The target is a DUF2691 domain-containing protein from Bacillus, possibly just one domain of it: MRRGVSFEIPNRSGCFLSDVLKPIRISDYDWLLDGCEWYIVQHERLTDEELFPGDQNVVEGEALQTRLANTSYTIFADMKAFPKNQHPEQIETYGEFIKSDCRLVVLIADSCYASIYCKDQKQIGLLYRNAKACGFGHVEYITDENDARTGMHV

The starting binder is an antibody Fv: VH: EVQLVESGGDLVKPGGSLKLSCAASGFTVRKHYMSWVRQTPDKRLEWVATIRKGSSSAYYPDTVKGRFTISRDNAKNTLYLQMSSLKSEDTAMYYCTRMKYLPTEKSPDLYYWGQGTSVTVSS VL: NIMMTQSPSSLAVSAGEKVTMNCKSSQSLVEPFNGENSLAWYQQKPGQSPKLLIYWASTRASGVPDRFTGSGSGTDFTLTISSVQTEDLAVYYCHQNIIGTPSTFGGGTKLEIK

Computed backbone of the complex, before any changes:
Amino acid sequence: MRRGVSFEIPNRSGCFLSDVLKPIRISDYDWLLDGCEWYIVQHERLTDEELFPGDQNVVEGEALQTRLANTSYTIFADMKAFPKNQHPEQIETYGEFIKSDCRLVVLIADSCYASIYCKDQKQIGLLYRNAKACGFGHVEYITDENDARTGMHV
Amino acid sequence: EVQLVESGGDLVKPGGSLKLSCAASGFTVRKHYMSWVRQTPDKRLEWVATIRKGSSSAYYPDTVKGRFTISRDNAKNTLYLQMSSLKSEDTAMYYCTRMKYLPTEKSPDLYYWGQGTSVTVSS
Amino acid sequence: NIMMTQSPSSLAVSAGEKVTMNCKSSQSLVEPFNGENSLAWYQQKPGQSPKLLIYWASTRASGVPDRFTGSGSGTDFTLTISSVQTEDLAVYYCHQNIIGTPSTFGGGTKLEIK
Repeated sequence: MRRGVSFEIPNRSGCFLSDVLKPIRISDYDWLLDGCEWYIVQHERLTDEELFPGDQNVVEGEALQTRLANTSYTIFADMKAFPKNQHPEQIETYGEFIKSDCRLVVLIADSCYASIYCKDQKQIGLLYRNAKACGFGHVEYITDENDARTGMHV
Repeated sequence: EVQLVESGGDLVKPGGSLKLSCAASGFTVRKHYMSWVRQTPDKRLEWVATIRKGSSSAYYPDTVKGRFTISRDNAKNTLYLQMSSLKSEDTAMYYCTRMKYLPTEKSPDLYYWGQGTSVTVSS
Repeated sequence: NIMMTQSPSSLAVSAGEKVTMNCKSSQSLVEPFNGENSLAWYQQKPGQSPKLLIYWASTRASGVPDRFTGSGSGTDFTLTISSVQTEDLAVYYCHQNIIGTPSTFGGGTKLEIK
């Protein structure tokens, strides 16, 4: 059973979160953000302005989509998509993810390492092909057999 | 004024456990990367643990992974290091530090160190 | 892990003399994003905790005298004290904190004043 996709994004500024999520209708969800470290880049310089505060917060998909259009540098991202008009609650394990209403988990660590967990098998295939088309490194499926992750957070 | 005050160092036997504390003032612990660094009797410095700002994610060198746990209590503005299965090579002065994770133009910042707390692991 | 090698392990000089000490890393310390060297120098005086002297290889921390100069890039770094003062008696450590790797320190250079 496929759980998601893992890959490596370039270690530089850009709009890679928008690129990664191209197959996803970001605006259809409310997003739980927690522990993100991601900064606006202006004039080729890292600023002190974050895309969103690092504190746990729920943002509308439209607002997230708009902010992801900014050039940024992402060190850590923890983004969980929930159907609109629900009360998103934090998810700690893959088992909790499966039992919850959460549809998608996006994790980025150390500026490069991306993991996307998704419940929809067709959507997993689209995310895989999109990552390949973007030229990201080491694009692989995450499966029940190869997933060594113990927590659904960064 | 930033201050870090370590406590909890003691003499313990091999295999024992100990919990170190670091009381912080002048800043909010949750908003910074916080680390433990130890200095062994031969004066070498060794990084021991880091907890990510705004997160419970923690990082350890192989020498202590599985035996040590860094944590914090945001309400008390205090950092902890839980040590178990202690070995003689864990004998050191343990320092609490606030480390800047990523240099930016506006953050030429400063590594703050406490005064240390002494741990001796001896039969 | 990135190994940090300092030399010499110790030296003794007279006050007013110039001192140079070296730090070599087993891998480049240049951060890919911003081109800065993630290399710091610490001073530890007898009986005290380490204090930050230099960060980003060459930037002095607040309150550090101009006689302390950091230089170098990539894998080779130098701390220079242009005119040593008696209060500079200390052990000096280099330290790297590259994103995504365990932080490591050099073994230290002990500076004594004759």

Binder residues are marked HC (heavy chain) or LC (light chain) and numbered sequentially along each chain; unmarked residues are the target's. All structures and effects on binding here come from computation, with nothing measured in a laboratory.

The site spans strands bearing Glu37, Tyr39, Val41, Tyr73, Ile75 and Phe76, with nearby loops that contribute Asp34, Leu46, Asp55, His153 and Val154. At the start, the heavy chain's CDR-H1 and CDR-H2 loops meet Glu37, Asp55 and Val154, while CDR-H3 and the light chain's CDR-L1 lie against Leu46, Tyr73 and Ile75. Each round is compared with the best design so far.

What happens when the first round swaps LC Phe33 to Trp, in CDR-L1?

Result: Predicted affinity is about the same. Both rings rest on Leu46 and Tyr73, so the larger one seems to fit without adding anything useful.

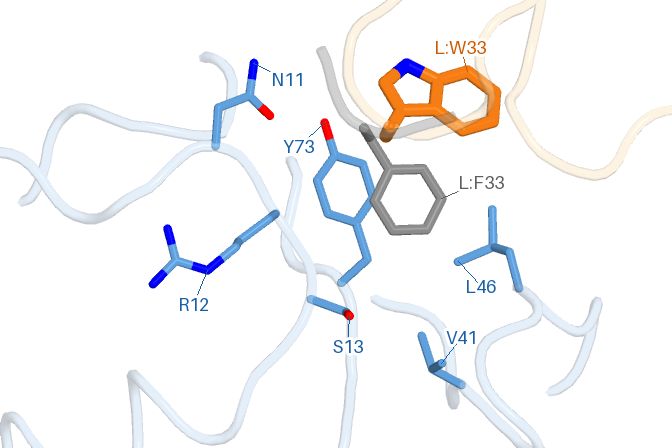
LC Phe33 to Trp near Leu46 and Tyr73, with the old side chain gray, the new one orange and target residues blue. Here and below, any dashes link polar atoms that lie close in one sampled model; the discussion ignores those that don't recur across predictions.

How does HC Tyr33 to Phe, in CDR-H1, fare?

Result: The swap is computed to be unfavorable. The tyrosine lies against Glu37 and hydrogen-bonds to it, whereas the variant cannot be placed reliably on the target. A bulky ring with no hydroxyl is probably a poor neighbor for a carboxylate.

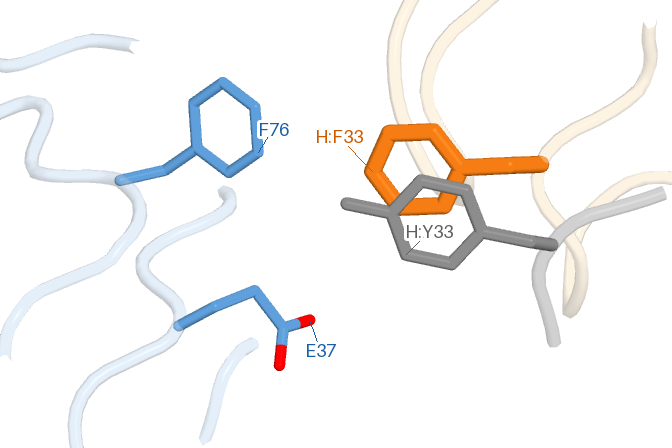
HC Tyr33 to Phe, with Glu37 and Phe76.

Back in CDR-L1, what does LC Phe33 to Val do?

Result: The modelled interaction is essentially unchanged. Valine reaches Leu46 and Tyr73 just as the rings do, suggesting that this position accepts hydrophobic side chains of quite different sizes.

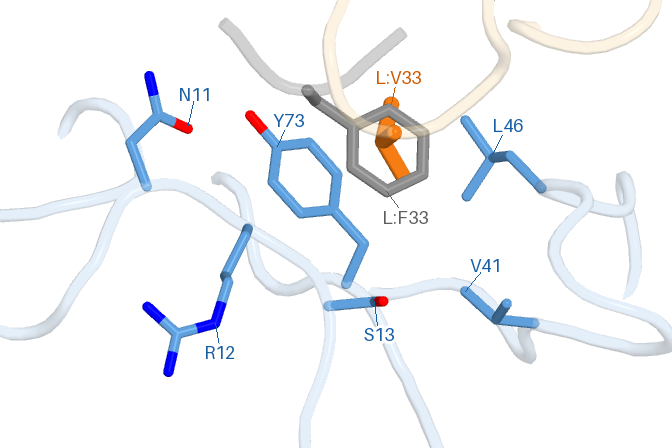
LC Phe33 to Val, with Val41, Leu46 and Tyr73.

What follows from HC Arg30 to Phe, in CDR-H1?

Result: The variant is predicted to bind more weakly. Arginine forms a salt bridge with Asp55, which phenylalanine cannot do. No dependable pose emerges, so the missing charge is a likely but unconfirmed cause.

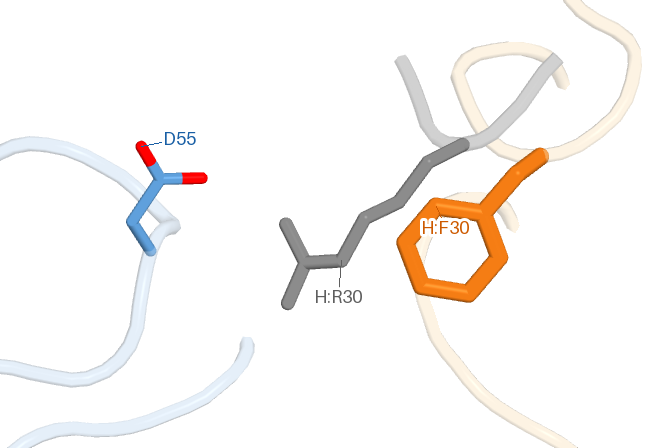
HC Arg30 to Phe, with Asp55.

And HC Arg52 to Val, in CDR-H2?

Result: Predicted affinity is far lower. The arginine pairs with the charge of Glu37, hydrogen-bonds to the backbones of Gly35 and Val154, and lies against Glu37, Phe76 and Val154. The variant's placement is uncertain, but valine presumably lacks both the reach and the polar groups to tie these residues together.

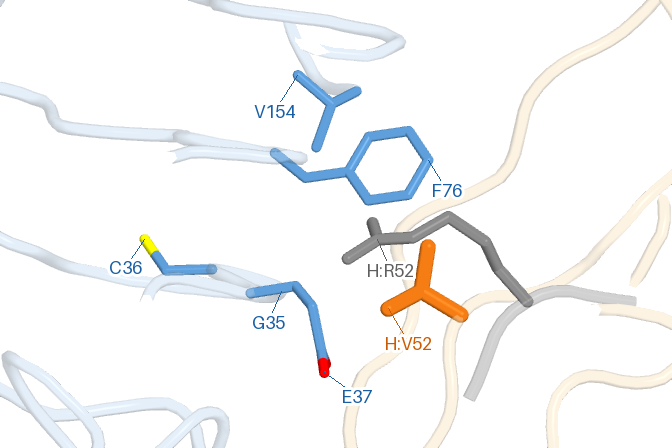
HC Arg52 to Val, with Gly35, Glu37, Phe76 and Val154.

What comes of LC Pro32 to Trp, in CDR-L1?

Result: Predicted binding stays about level. Proline only grazes Asn11, while tryptophan spreads over Arg12, Ser13, Val41 and Tyr73, and the binder shifts. CDR-H3 gains contacts with Glu37, Tyr39 and Asp110, but the bridge from HC Arg30 to Asp55 goes, as does the packing of HC Tyr33 and HC Lys53 on Glu37. Gains and losses appear to cancel.

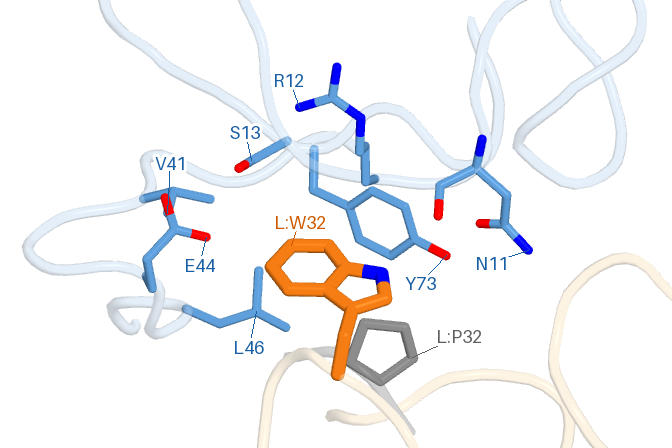
LC Pro32 to Trp near Arg12, Ser13, Val41 and Tyr73, with the old binder overlaid on the new pose.

How does the design respond to HC Leu102 to Phe, in CDR-H3?

Result: The modelled interaction gets stronger, making this the best design so far. Leucine brushes Leu46 and Ile75, phenylalanine only brushes Tyr39, and HC Arg52 stops packing against Glu37. These contacts do not explain the gain.

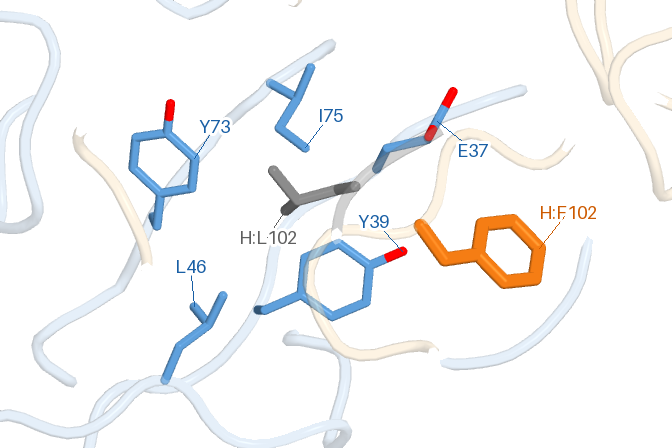
HC Leu102 to Phe, with Tyr39, Leu46 and Ile75.

With HC Phe102 in place, what does HC Tyr33 to Thr bring?

Result: This variant is predicted to bind much more tightly and is carried forward. Threonine gives up the hydrogen bond to Glu37 and hardly reaches that residue, and HC Thr104 leaves Leu46. However, HC Lys53 now lies against Gly35 and hydrogen-bonds to the Cys36 backbone, while HC Ser55 meets His153. Removing the ring may let CDR-H2 settle closer; the tyrosine's hydrogen bond is evidently dispensable once the bulk goes too.

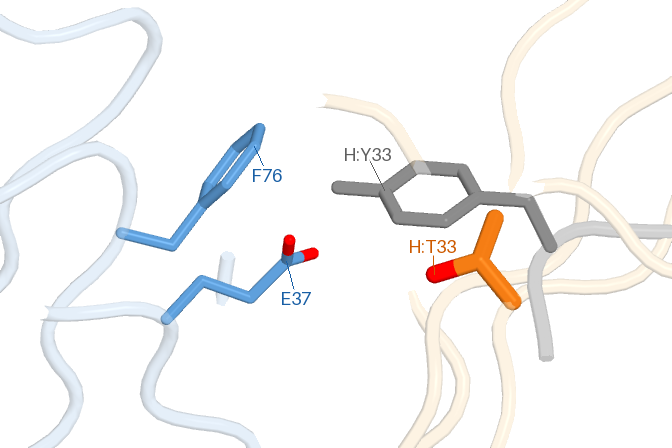
HC Tyr33 to Thr, with Glu37 and Phe76.

What is the effect of HC Gly54 to Glu, in CDR-H2?

Result: The swap is computed to be strongly unfavorable. Glycine sits lightly by Asp34 and Gly35, whereas glutamate presses on the target's own Gly54 and brings its negative charge close to Asp55. HC Arg30 loses a salt bridge, by now made with Asp34, while HC Lys31 leaves Asp55 and HC Lys53 leaves Gly35. Repulsion and added bulk could both contribute.

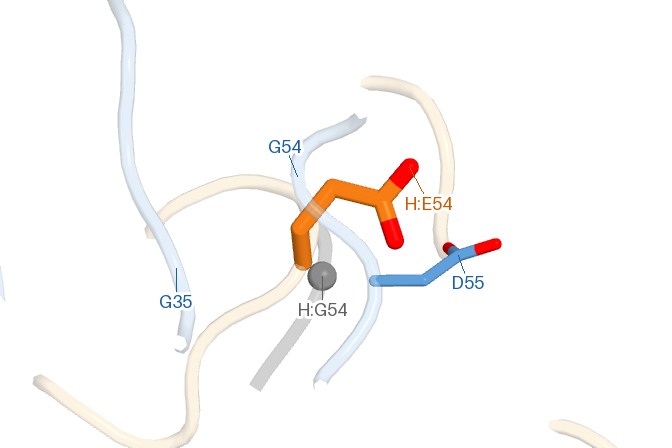
HC Gly54 to Glu near the target's Gly35, Gly54 and Asp55, with the old binder overlaid on the new pose.

What if the next round takes HC Phe102 to Leu, its original residue?

Result: Predicted affinity hardly moves, and phenylalanine stays. In the best design so far the ring packs against Tyr39, Leu46 and Ile75, while leucine merely skims Ile75. The ring's earlier advantage is therefore uncertain, or depends on the surrounding residues.

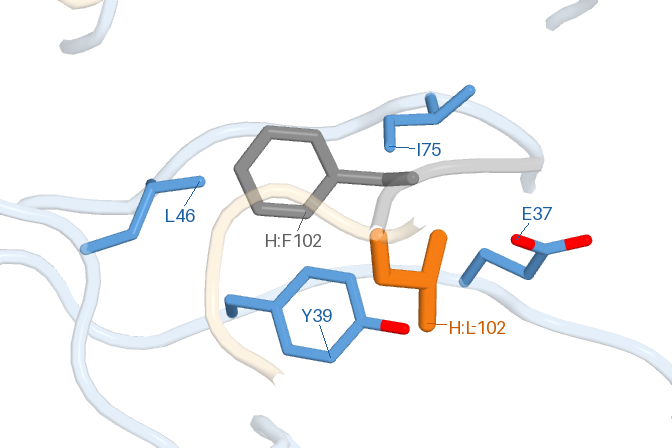
HC Phe102 to Leu, with Tyr39, Leu46 and Ile75.

Returning to CDR-H1, how does HC Arg30 to Tyr turn out?

Result: The variant is a poorer predicted binder. Arginine bridges to Asp34 and hydrogen-bonds to Gln56; tyrosine offers only a hydrogen bond to Asp34. HC Ser55 also parts from His153, and HC Phe102 from Tyr39. Together with the phenylalanine swap here, this suggests that the acidic loops prefer a positive charge to a ring.

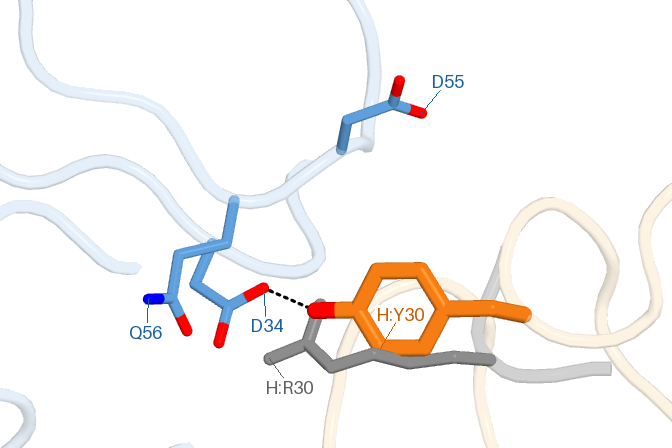
HC Arg30 to Tyr, with Asp34, Asp55 and Gln56.

Where does HC Lys106 to Gly, in CDR-H3, leave the design?

Result: The swap is computed to be roughly neutral and is not kept. Either residue has only marginal contact with Asp48, though HC Thr104 regains Leu46 in the variant. A charge merely near an acid seems to contribute little.

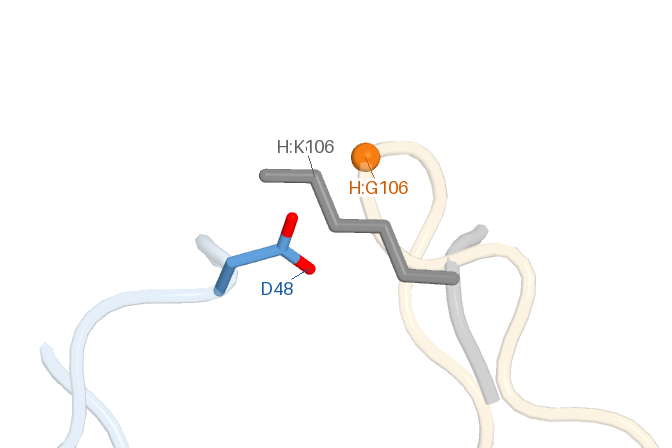
HC Lys106 to Gly near Asp48, with the old binder overlaid on the new pose.

What about LC Asn34 to Leu, in CDR-L1?

Result: Predicted affinity is higher, and this becomes the best design so far. Asparagine has no lasting contact with the target, but leucine settles on Leu46 and Tyr73. Its neighbor LC Phe33 also gains Arg12, Ser13 and Val41. A nonpolar side chain probably suits this hydrophobic patch better than an amide, helping the loop cover more of it.

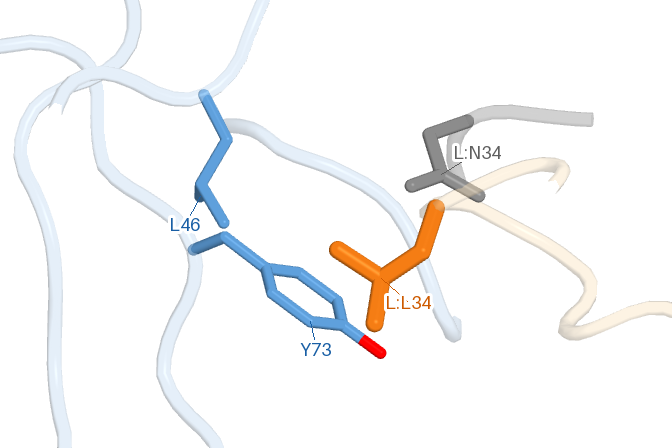
LC Asn34 to Leu, with Leu46 and Tyr73.

How does HC Thr33 to Arg play out?

Result: The modelled interaction gets weaker. Threonine lightly touches Glu37, and arginine, despite its opposite charge to that acid, finds no stable partner. HC Arg30 gains a salt bridge with Asp55 and HC Lys53 one with Glu50, but HC Arg30 loses Gln56 and HC Ser55 loses His153. Like the rings, arginine may be too large here.

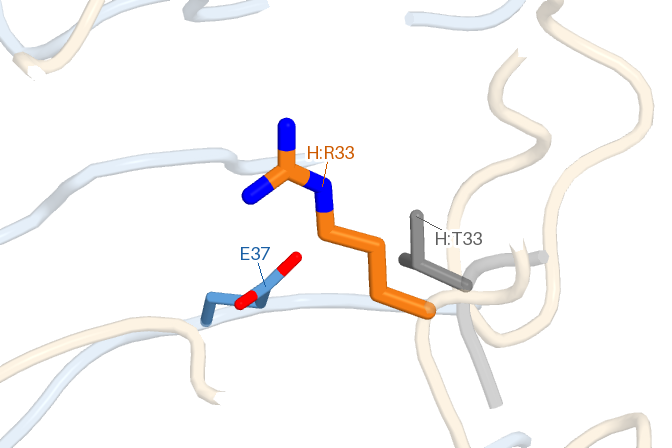
HC Thr33 to Arg, with Glu37.

In CDR-L3, what does LC Ile98 to Leu do?

Result: The variant is predicted to bind about as tightly, and isoleucine stays. Neither side chain keeps contact with the target, which likely explains the indifference.

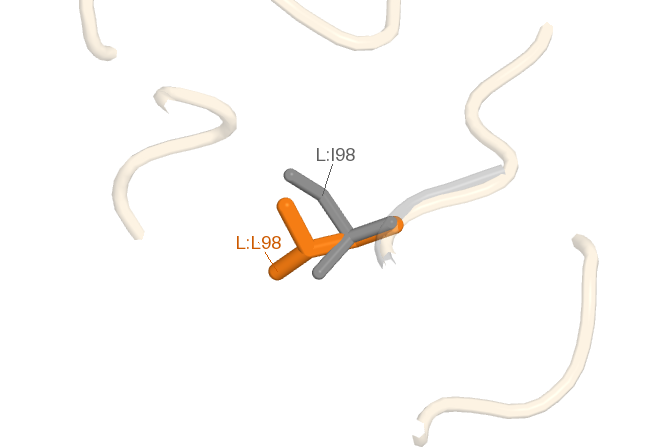
LC Ile98 to Leu, with no target residue near enough to draw.

What happens with HC Ser57 to Asp, in CDR-H2?

Result: The variant is predicted to bind more weakly. Serine hydrogen-bonds to His153 and to the backbones of His153 and Val154, and rests on Val154. Aspartate still bonds to His153 and packs on both residues, but its only backbone bond is from its own main chain to Val154. HC Arg52 loses its packing on Val154 and HC Ser55 on His153, despite new contacts with Asp34, Glu50 and Gln90 elsewhere in the loop. Serine's small hydroxyl, which can donate a hydrogen bond, probably suits the target's chain end better than a carboxylate.

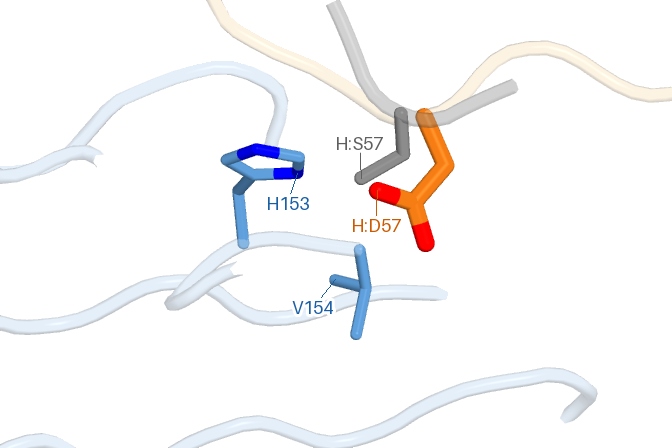
HC Ser57 to Asp, with His153 and Val154.

The best design overall carries HC Tyr33 to Thr, HC Leu102 to Phe and LC Asn34 to Leu. It is a far better predicted binder than the start, with a confidently modelled interface: VH: EVQLVESGGDLVKPGGSLKLSCAASGFTVRKHTMSWVRQTPDKRLEWVATIRKGSSSAYYPDTVKGRFTISRDNAKNTLYLQMSSLKSEDTAMYYCTRMKYFPTEKSPDLYYWGQGTSVTVSS VL: NIMMTQSPSSLAVSAGEKVTMNCKSSQSLVEPFLGENSLAWYQQKPGQSPKLLIYWASTRASGVPDRFTGSGSGTDFTLTISSVQTEDLAVYYCHQNIIGTPSTFGGGTKLEIK

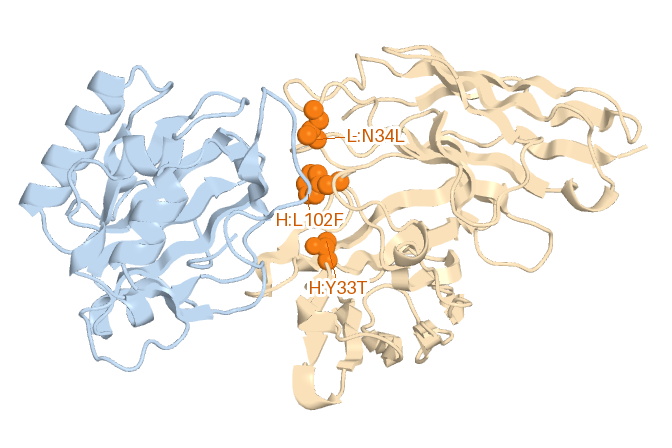
The final complex, with the target pale blue, the binder pale orange and side chains that differ from the start as orange spheres.

On the acidic side of this site, the predictions favor arginines placed where they can pair: HC Arg52 with Glu37 and the Gly35 and Val154 backbones, and HC Arg30 with Asp34 and Gln56. Around them they favor small residues: threonine at HC 33, glycine at HC 54, and serine at HC 57 to hydrogen-bond with His153 and Val154.

Over Leu46 and Tyr73, they favor hydrophobic cover, with leucine at LC 34 and a nonpolar residue of flexible size at LC 33. Phenylalanine at HC 102, against Ile75, is a less certain preference. The swaps to avoid, by these predictions, are those that trade either arginine for an uncharged residue, put bulk at HC 33, or add negative charge at HC 54 or HC 57.